# Side-chain swaps in an antibody Fv against a bacterial ABM domain-containing protein

The starting design is an antibody Fv that sits across helix, strand and loop residues of a bacterial ABM domain-containing protein. All structures are models, and the effects on binding are computed estimates that have not been tested experimentally.

Target: MSTRAAAIAVASTLSMLALPGSATAVESKMPFIRIAELEIDPAQLEAFKAAIAEGVEAAVRIEPKVLALYAVAERERPTHIRVFEIYADEQAYAQHIQTAHFRKFFESTLPMVVSRRLIDTVPVVLGAKP

Starting design: VH: QVQLQESGPGLVKPSETLSLTCTVSGFSISGRLYHWVRQAPGKGLEWLGVILLEGDTIYNTPFTSRLTISVDTSKNQFSLKLSSVTAADTAVYYCARSEKGGLGHWGQGTLVTVSS VL: EIVLTQSPDFQSVTPKEKVTITCRASQSINIFLHWYQQKPDQSPKLLIKHASELLSGIPSRFSGSGSGTDFTLTINSLEAEDAATYYCQQSKSYPLTFGQGTKLEIK

Predicted structure:
Amino acid sequence: MSTRAAAIAVASTLSMLALPGSATAVESKMPFIRIAELEIDPAQLEAFKAAIAEGVEAAVRIEPKVLALYAVAERERPTHIRVFEIYADEQAYAQHIQTAHFRKFFESTLPMVVSRRLIDTVPVVLGAKP
Amino acid sequence: QVQLQESGPGLVKPSETLSLTCTVSGFSISGRLYHWVRQAPGKGLEWLGVILLEGDTIYNTPFTSRLTISVDTSKNQFSLKLSSVTAADTAVYYCARSEKGGLGHWGQGTLVTVSS
Amino acid sequence: EIVLTQSPDFQSVTPKEKVTITCRASQSINIFLHWYQQKPDQSPKLLIKHASELLSGIPSRFSGSGSGTDFTLTINSLEAEDAATYYCQQSKSYPLTFGQGTKLEIK
Repeated sequence: MSTRAAAIAVASTLSMLALPGSATAVESKMPFIRIAELEIDPAQLEAFKAAIAEGVEAAVRIEPKVLALYAVAERERPTHIRVFEIYADEQAYAQHIQTAHFRKFFESTLPMVVSRRLIDTVPVVLGAKP
Repeated sequence: QVQLQESGPGLVKPSETLSLTCTVSGFSISGRLYHWVRQAPGKGLEWLGVILLEGDTIYNTPFTSRLTISVDTSKNQFSLKLSSVTAADTAVYYCARSEKGGLGHWGQGTLVTVSS
Repeated sequence: EIVLTQSPDFQSVTPKEKVTITCRASQSINIFLHWYQQKPDQSPKLLIKHASELLSGIPSRFSGSGSGTDFTLTINSLEAEDAATYYCQQSKSYPLTFGQGTKLEIK
């Protein structure tokens, strides 16, 4: 029975814990959420992991509106990377991709990418510990 | 298998915009890296830029102010626009797809001549 | 920007001889160097990726070696159809760059 406090307040109000259950209009402040599916050249996998770790660290530290960046590798296919990305809004994403640390990451890793698919999403529920 | 084919006008006037389209068949354009490369007559290969979907591009430095690469996934195509052309832009233009850094798939190339 | 310098620019070669073409990078590119063959009026054809990995369908007389800054393409026992221009290309960093080319001719 944690859906009200965790699902709504944590995702949309991590900075707005005073709003009970986010009774505000749904579409006035929606997080921008994207899933990246990447296939990485096996010869460059360790270099890619180092680069994405640096890029994620910089983004979370520098950009207050980058709310979460989670990068994981599939256990059985370690060259298949999945990145779950949460931004405060679409403008936050647009600003993120123009930052120096994003451009460094993008330009250094693009030679390593076999394929990439970006999946635009609509939130169903976002649960995380406060 | 994957086939790439360039199309567009073979003659462009100085100061105008060179516009080319690469049609990809045998594979969805989504999720791969697509490049434009050119070769002036009797000269070597010159890399122009790369696109990954949603407008993620890198352009070679001399072209950053004049070059636009874009994609139309509904037509399985990506395109090149090079503005303010001169005779120095006369070349065979190739589209290509890379995998693991090597350009493994090339179009046949199309000659574009810039002349008054 | 990484500059690739090929040597020689031209080579006239007797059939059946061994040919060696070098590519030197202005800074280390690890193994991320690729070799292409281009015949007149044709698109470039990828022969070798990652310095030494021969692509499927390429004759075994072609081989590649090197890492870091010094790379070699070797053609053992040259055949007439190998007359072409050869290019190296690096993918360690953008912009992608090509060597200036090596033209092989048959004597």

The prefixes H: and L: mark the binder's heavy and light chains, and target residues have no prefix. Numbering is sequential along each chain.

On the target's strand, H:G31 forms a backbone-to-backbone hydrogen bond with R116, H:D56 makes a salt bridge to that arginine, and H:R32 hydrogen-bonds to S115. On the helix, H:L33, H:L52, H:I58 and L:Y94 gather around L110. At the loop, H:K100 and L:H50 meet D41, while L:F32 rests against Q44.

## Round 1: H:G31Y and H:L52E

Together, H:G31Y and H:L52E rank far worse than the start, which remains the running best. The variant cannot be placed reliably, so its contacts are unknown. Tyrosine may crowd the backbone bond to R116, and glutamate puts a charge where leucine lay against L110 and R116, but neither swap can be singled out.

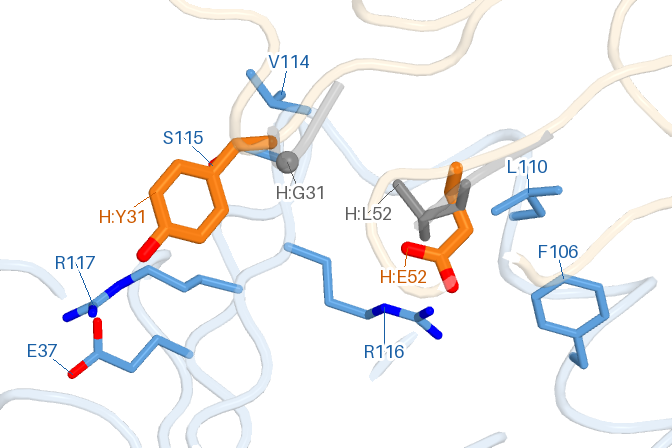
H:G31Y and H:L52E are overlaid on the earlier pose near L110, S115 and R116, with old side chains gray, new ones orange and target residues blue. Dashes in these pictures mark polar contacts in a single prediction; only those that persist from model to model count as bonds in the text.

## Round 2: H:S98K and L:F32L

Predicted affinity increases with H:S98K and L:F32L, and both are carried forward. Whereas serine had no consistent partner, H:K98 reaches far enough to hydrogen-bond to the P111 backbone and lie against V113. L:L32 retains the Q44 contact.

The pose shifts, bringing H:L33 against V113 and adding salt bridges from H:E54 to R116 and H:K100 to E39. H:R32 loses its hydrogen bond to S115, and H:I58 leaves F106 and E107. The new polar contacts plausibly help, although this round does not separate the swaps.

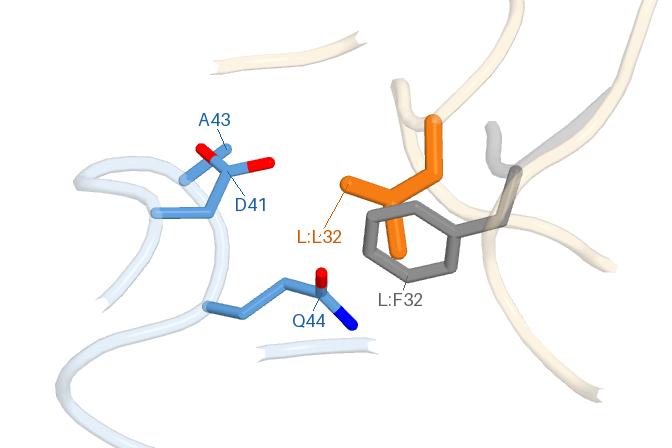
L:F32L is shown beside D41, A43 and Q44.

## Round 3: L:I31Y

L:I31Y is predicted to weaken binding greatly and is dropped. Isoleucine sits against A43, while tyrosine finds no lasting contact. A compact aliphatic group probably fits beside this alanine better than a long aromatic one.

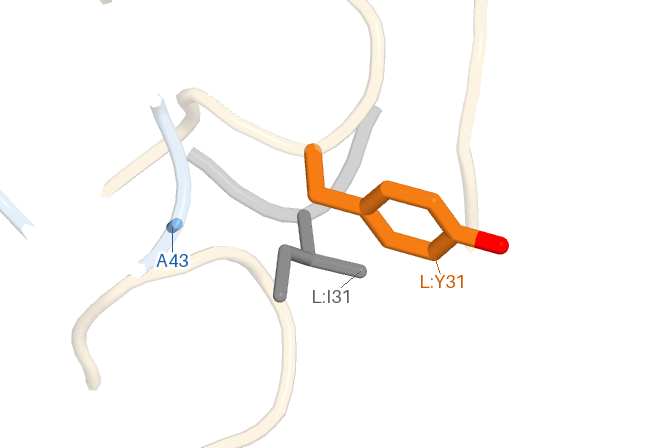
L:I31Y is shown with A43.

## Round 4: H:L53S

H:L53S ranks better and joins the running best. Neither leucine nor serine engages the target consistently, so the contacts do not explain the gain.

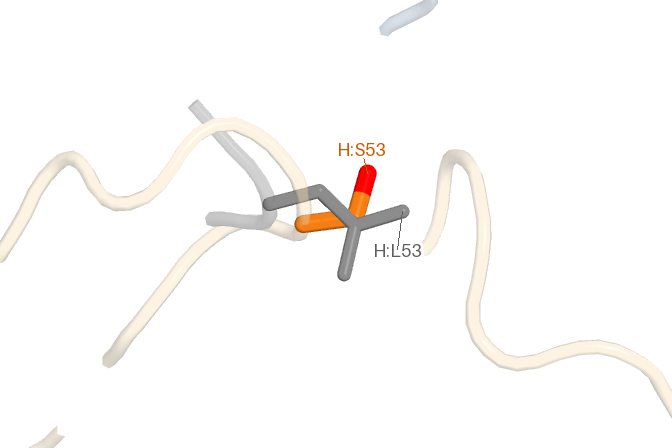
H:L53S is shown with the old binder overlaid on the new pose and no target residue near enough to draw.

## Round 5: H:K100G

With H:K100G, predicted affinity decreases sharply, so lysine stays. It forms a salt bridge with E39 and lies along P42 and V114, whereas glycine only grazes D41 and V114. Packing of H:L33 against L110 and H:K98 against V113 also disappears. H:R32 takes over the E39 bridge and H:L33 meets S115, but these apparently cannot replace lysine's combination of charge and nonpolar length.

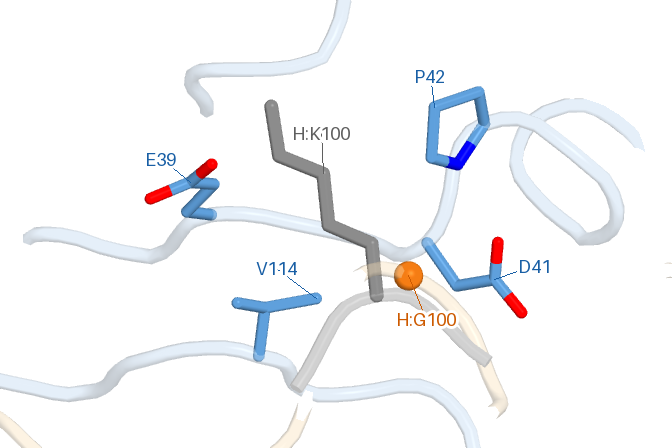
H:K100G is shown among E39, D41, P42 and V114.

## Round 6: H:G101R

H:G101R ranks worse than the running best and is set aside. A salt bridge to D41 replaces glycine's backbone hydrogen bond to that residue. Meanwhile, H:K100 loses P42, and H:K98 trades its V113 packing for a hydrogen bond to the V113 backbone. Arginine's bulk may disturb its neighbours more than its charge helps.

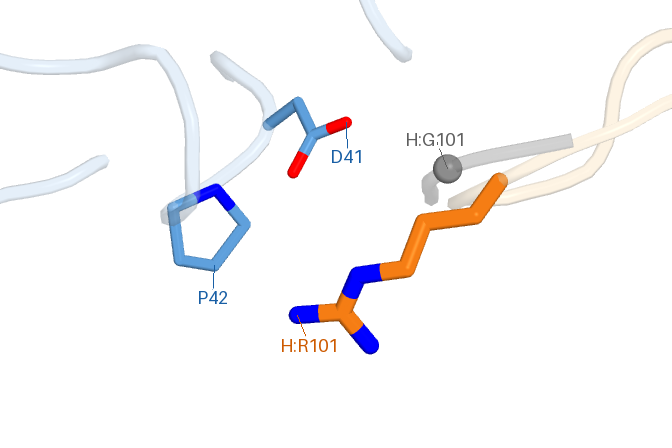
H:G101R is shown beside D41 and P42.

## Round 7: L:Y94M

L:Y94M leaves predicted affinity about the same and is not kept. Methionine covers L110 and P111 as tyrosine does, suggesting that this packing needs no ring. Elsewhere, H:R32 gains a hydrogen bond to the V114 backbone, while H:K98 loses V113 and L:I31 loses A43.

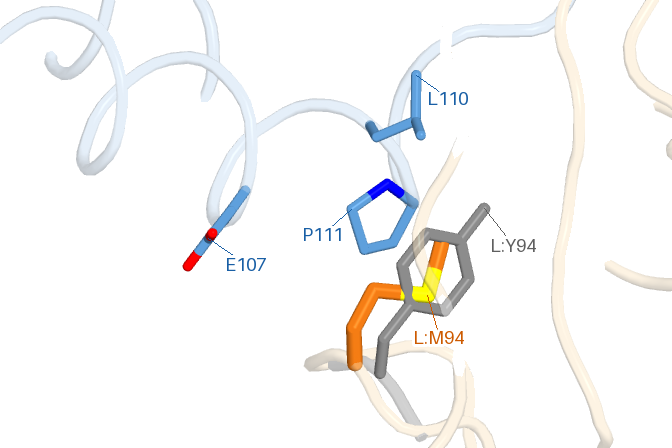
L:Y94M is shown with E107, L110 and P111.

## Round 8: H:D56E

The H:D56E variant ranks about level with the running best, which keeps aspartate. Both acids contact F106 and form a salt bridge with R116, so the extra length appears tolerated.

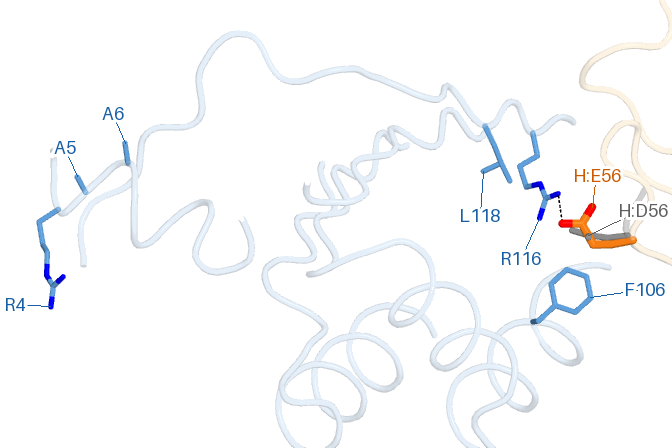
H:D56E is shown near F106, R116 and L118.

## Round 9: H:I58R

Little change in binding is predicted for H:I58R, and isoleucine stays. In the running best, H:I58 again touches F106 and E107 as well as L110. Arginine keeps F106 and forms a salt bridge with E107, but both it and H:L33 lose L110. The added charge pair may offset the lost hydrophobic packing.

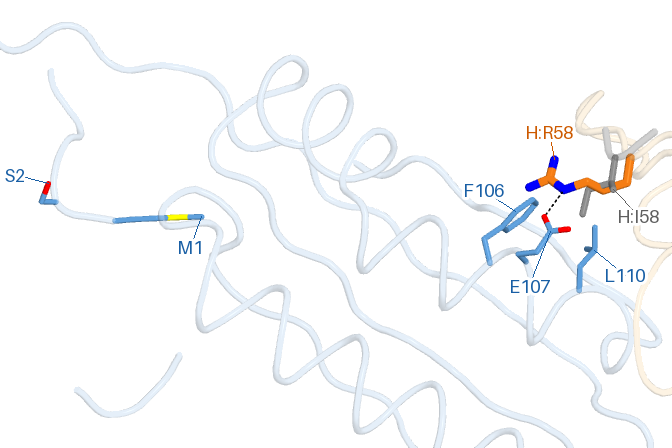
H:I58R is shown beside F106, E107 and L110.

## Round 10: L:K92T

L:K92T ranks about the same and is not adopted. Either side chain only brushes Q44 and P111, consistent with a peripheral position. H:R32 gains a hydrogen bond to the V114 backbone without evident benefit.

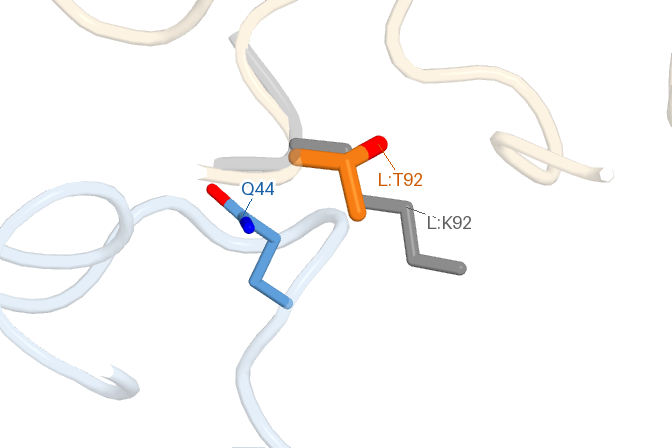
L:K92T is shown with Q44.

## Round 11: H:D56E and H:I58V

Predicted affinity holds roughly steady when H:D56E is paired with H:I58V, and neither is retained. Glutamate preserves the R116 salt bridge but loses F106. The shorter valine gives up F106 and E107 and only skims L110, which H:L33 also leaves. Some of this helix packing therefore seems dispensable.

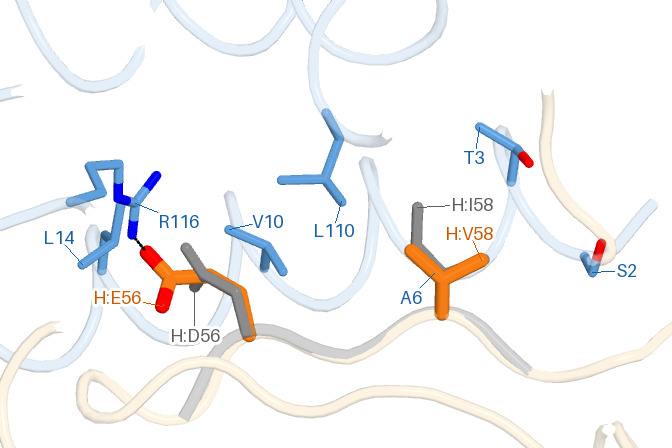
H:D56E and H:I58V are shown near L110 and R116, with the old binder overlaid on the new pose.

## Round 12: L:S93A

L:S93A has essentially no effect on predicted binding, so serine remains. Both residues make only glancing contact with P111, suggesting that the hydroxyl contributes little.

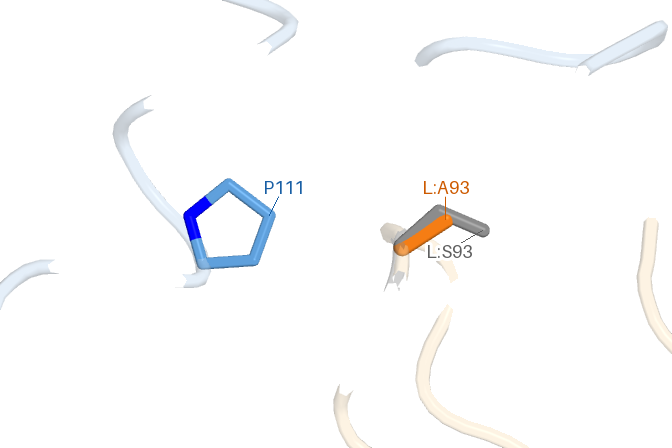
L:S93A is shown near P111, with the old binder overlaid on the new pose.

## Round 13: L:Y94H

L:Y94H is predicted to strengthen binding and enters the running best. Histidine keeps tyrosine's contacts with L110 and P111, the pose shifts, and H:R32 hydrogen-bonds to the V114 backbone. That bond also appears with the neutral swaps L:Y94M and L:K92T, so it is unlikely to explain the gain alone. The smaller ring may let the Fv settle more favorably.

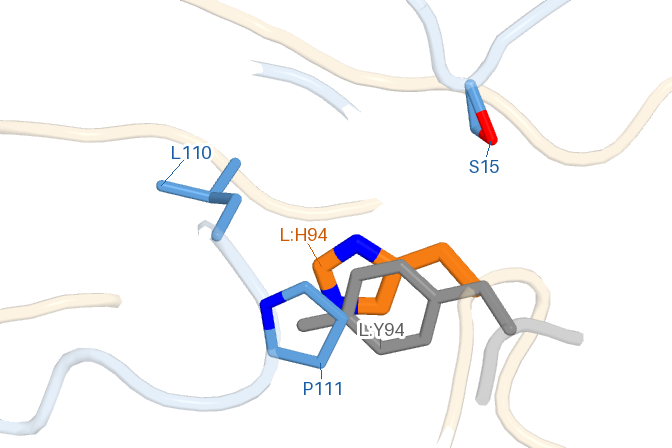
L:Y94H is shown beside L110 and P111.

## Round 14: H:I58V and H:Y59L

Combining H:I58V with H:Y59L gives a similar ranking, and the running best is unchanged. Isoleucine now contacts F106 and L110, of which valine keeps only L110. Neither H:Y59 nor H:L59 has a stable target partner. New packing of H:L33 against S115 and L:H50 against D41 may balance the loss.

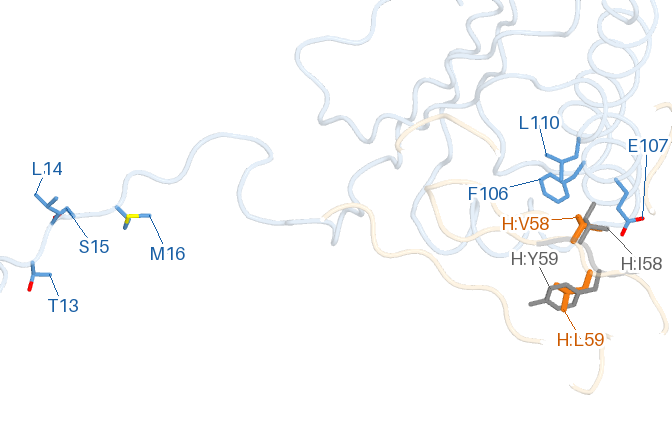
H:I58V and H:Y59L are shown with F106, E107 and L110.

## Round 15: H:D56Y and L:L32T

Predicted affinity decreases with H:D56Y and L:L32T, and both are dropped. Tyrosine still contacts F106 but cannot form the R116 salt bridge, while threonine still meets Q44. H:R32 loses its bond to V114, H:E54 its packing against L118, and H:I58 its contact with F106, although H:R32 gains packing against S115 and L:H50 against D41. The missing negative charge is a plausible cause, but threonine may also contribute.

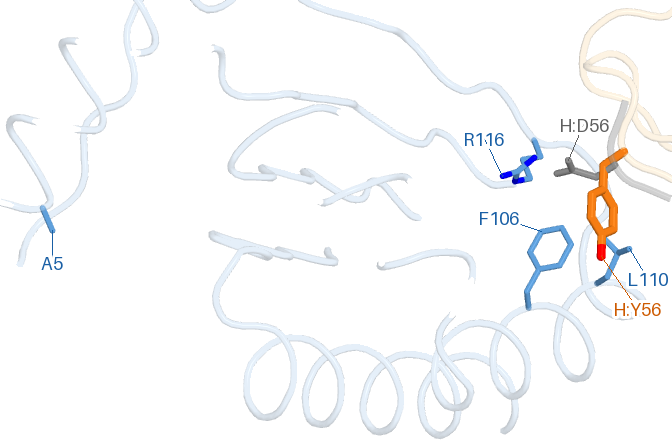
H:D56Y is shown near F106, L110 and R116.

## Round 16: H:I58F

H:I58F ranks about even with the running best and is not carried forward. The ring lies against E107 instead of F106 and L110, and H:K98 loses its V113 packing. As with arginine and valine, the position appears to accommodate different contacts at little cost.

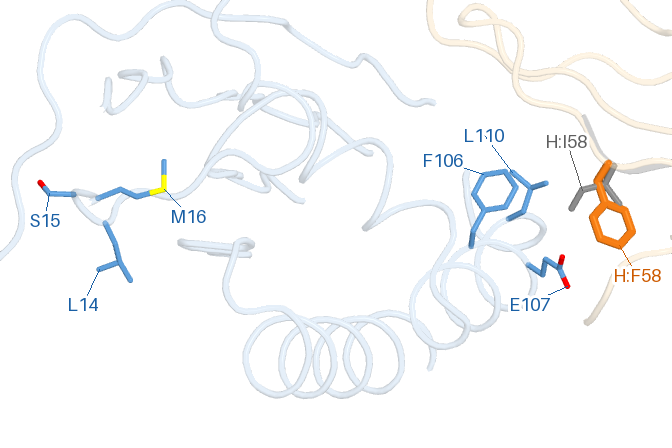
H:I58F is shown beside F106, E107 and L110.

## Round 17: L:L32F

The reversion L:L32F is predicted to weaken binding, so leucine stays. Phenylalanine touches A43 in addition to Q44, but the pose shifts and L:I31 loses A43. The ring may displace its neighbour from a better fit. This suggests that leucine contributes to the gain in round 2, though the background here differs.

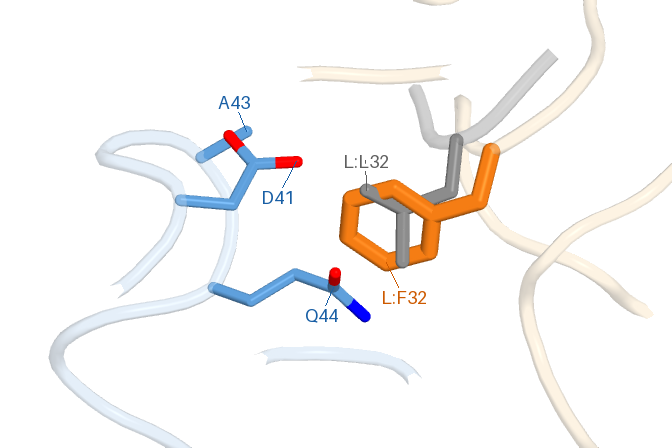
L:L32F is shown with D41, A43 and Q44.

## The resulting design

The overall best is the design from round 13, which carries H:L53S, H:S98K, L:F32L and L:Y94H. It ranks far better than the start, and its interface is predicted with confidence.

Final design: VH: QVQLQESGPGLVKPSETLSLTCTVSGFSISGRLYHWVRQAPGKGLEWLGVILSEGDTIYNTPFTSRLTISVDTSKNQFSLKLSSVTAADTAVYYCARKEKGGLGHWGQGTLVTVSS VL: EIVLTQSPDFQSVTPKEKVTITCRASQSINILLHWYQQKPDQSPKLLIKHASELLSGIPSRFSGSGSGTDFTLTINSLEAEDAATYYCQQSKSHPLTFGQGTKLEIK

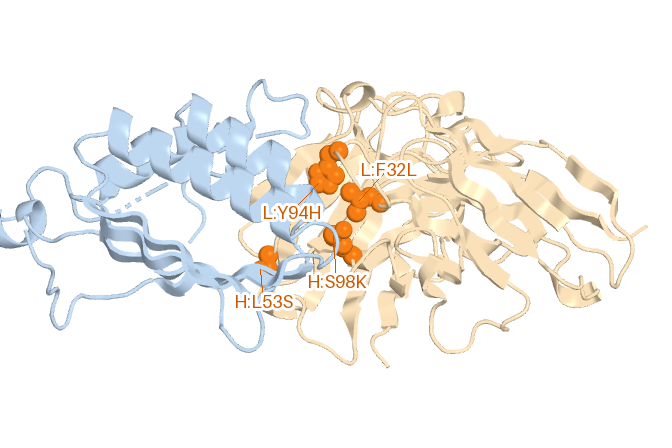
The whole final complex shows the target in pale blue, the binder in pale orange and the side chains that differ from the start as orange spheres.

## What this target wants from a binder

Near the acidic E39 and D41, the predictions favor lysine at H:100, which pairs with E39 while covering P42 and V114, next to glycine at H:101. Beside A43 and Q44, they favor aliphatic side chains at L:31 and L:32.

Around L110 and P111, the best model uses leucines at H:33 and H:52, with histidine preferred over tyrosine at L:94. H:K98 reaches P111 and V113, while the acids H:E54 and H:D56 and the H:G31 backbone hold R116. These heavy-chain roles rest mainly on modeled contacts and paired swaps. Serine is favored over leucine at H:53 for no visible reason, and H:58, L:92 and L:93 tolerate the replacements tried.

The predictions argue against removing the H:K100 side chain, placing arginine at H:101, or putting large aromatic rings at L:31 or L:32. They also disfavor the pairs H:G31Y with H:L52E and H:D56Y with L:L32T. An added salt bridge at H:58 or H:101 comes at the expense of existing packing and brings no predicted gain.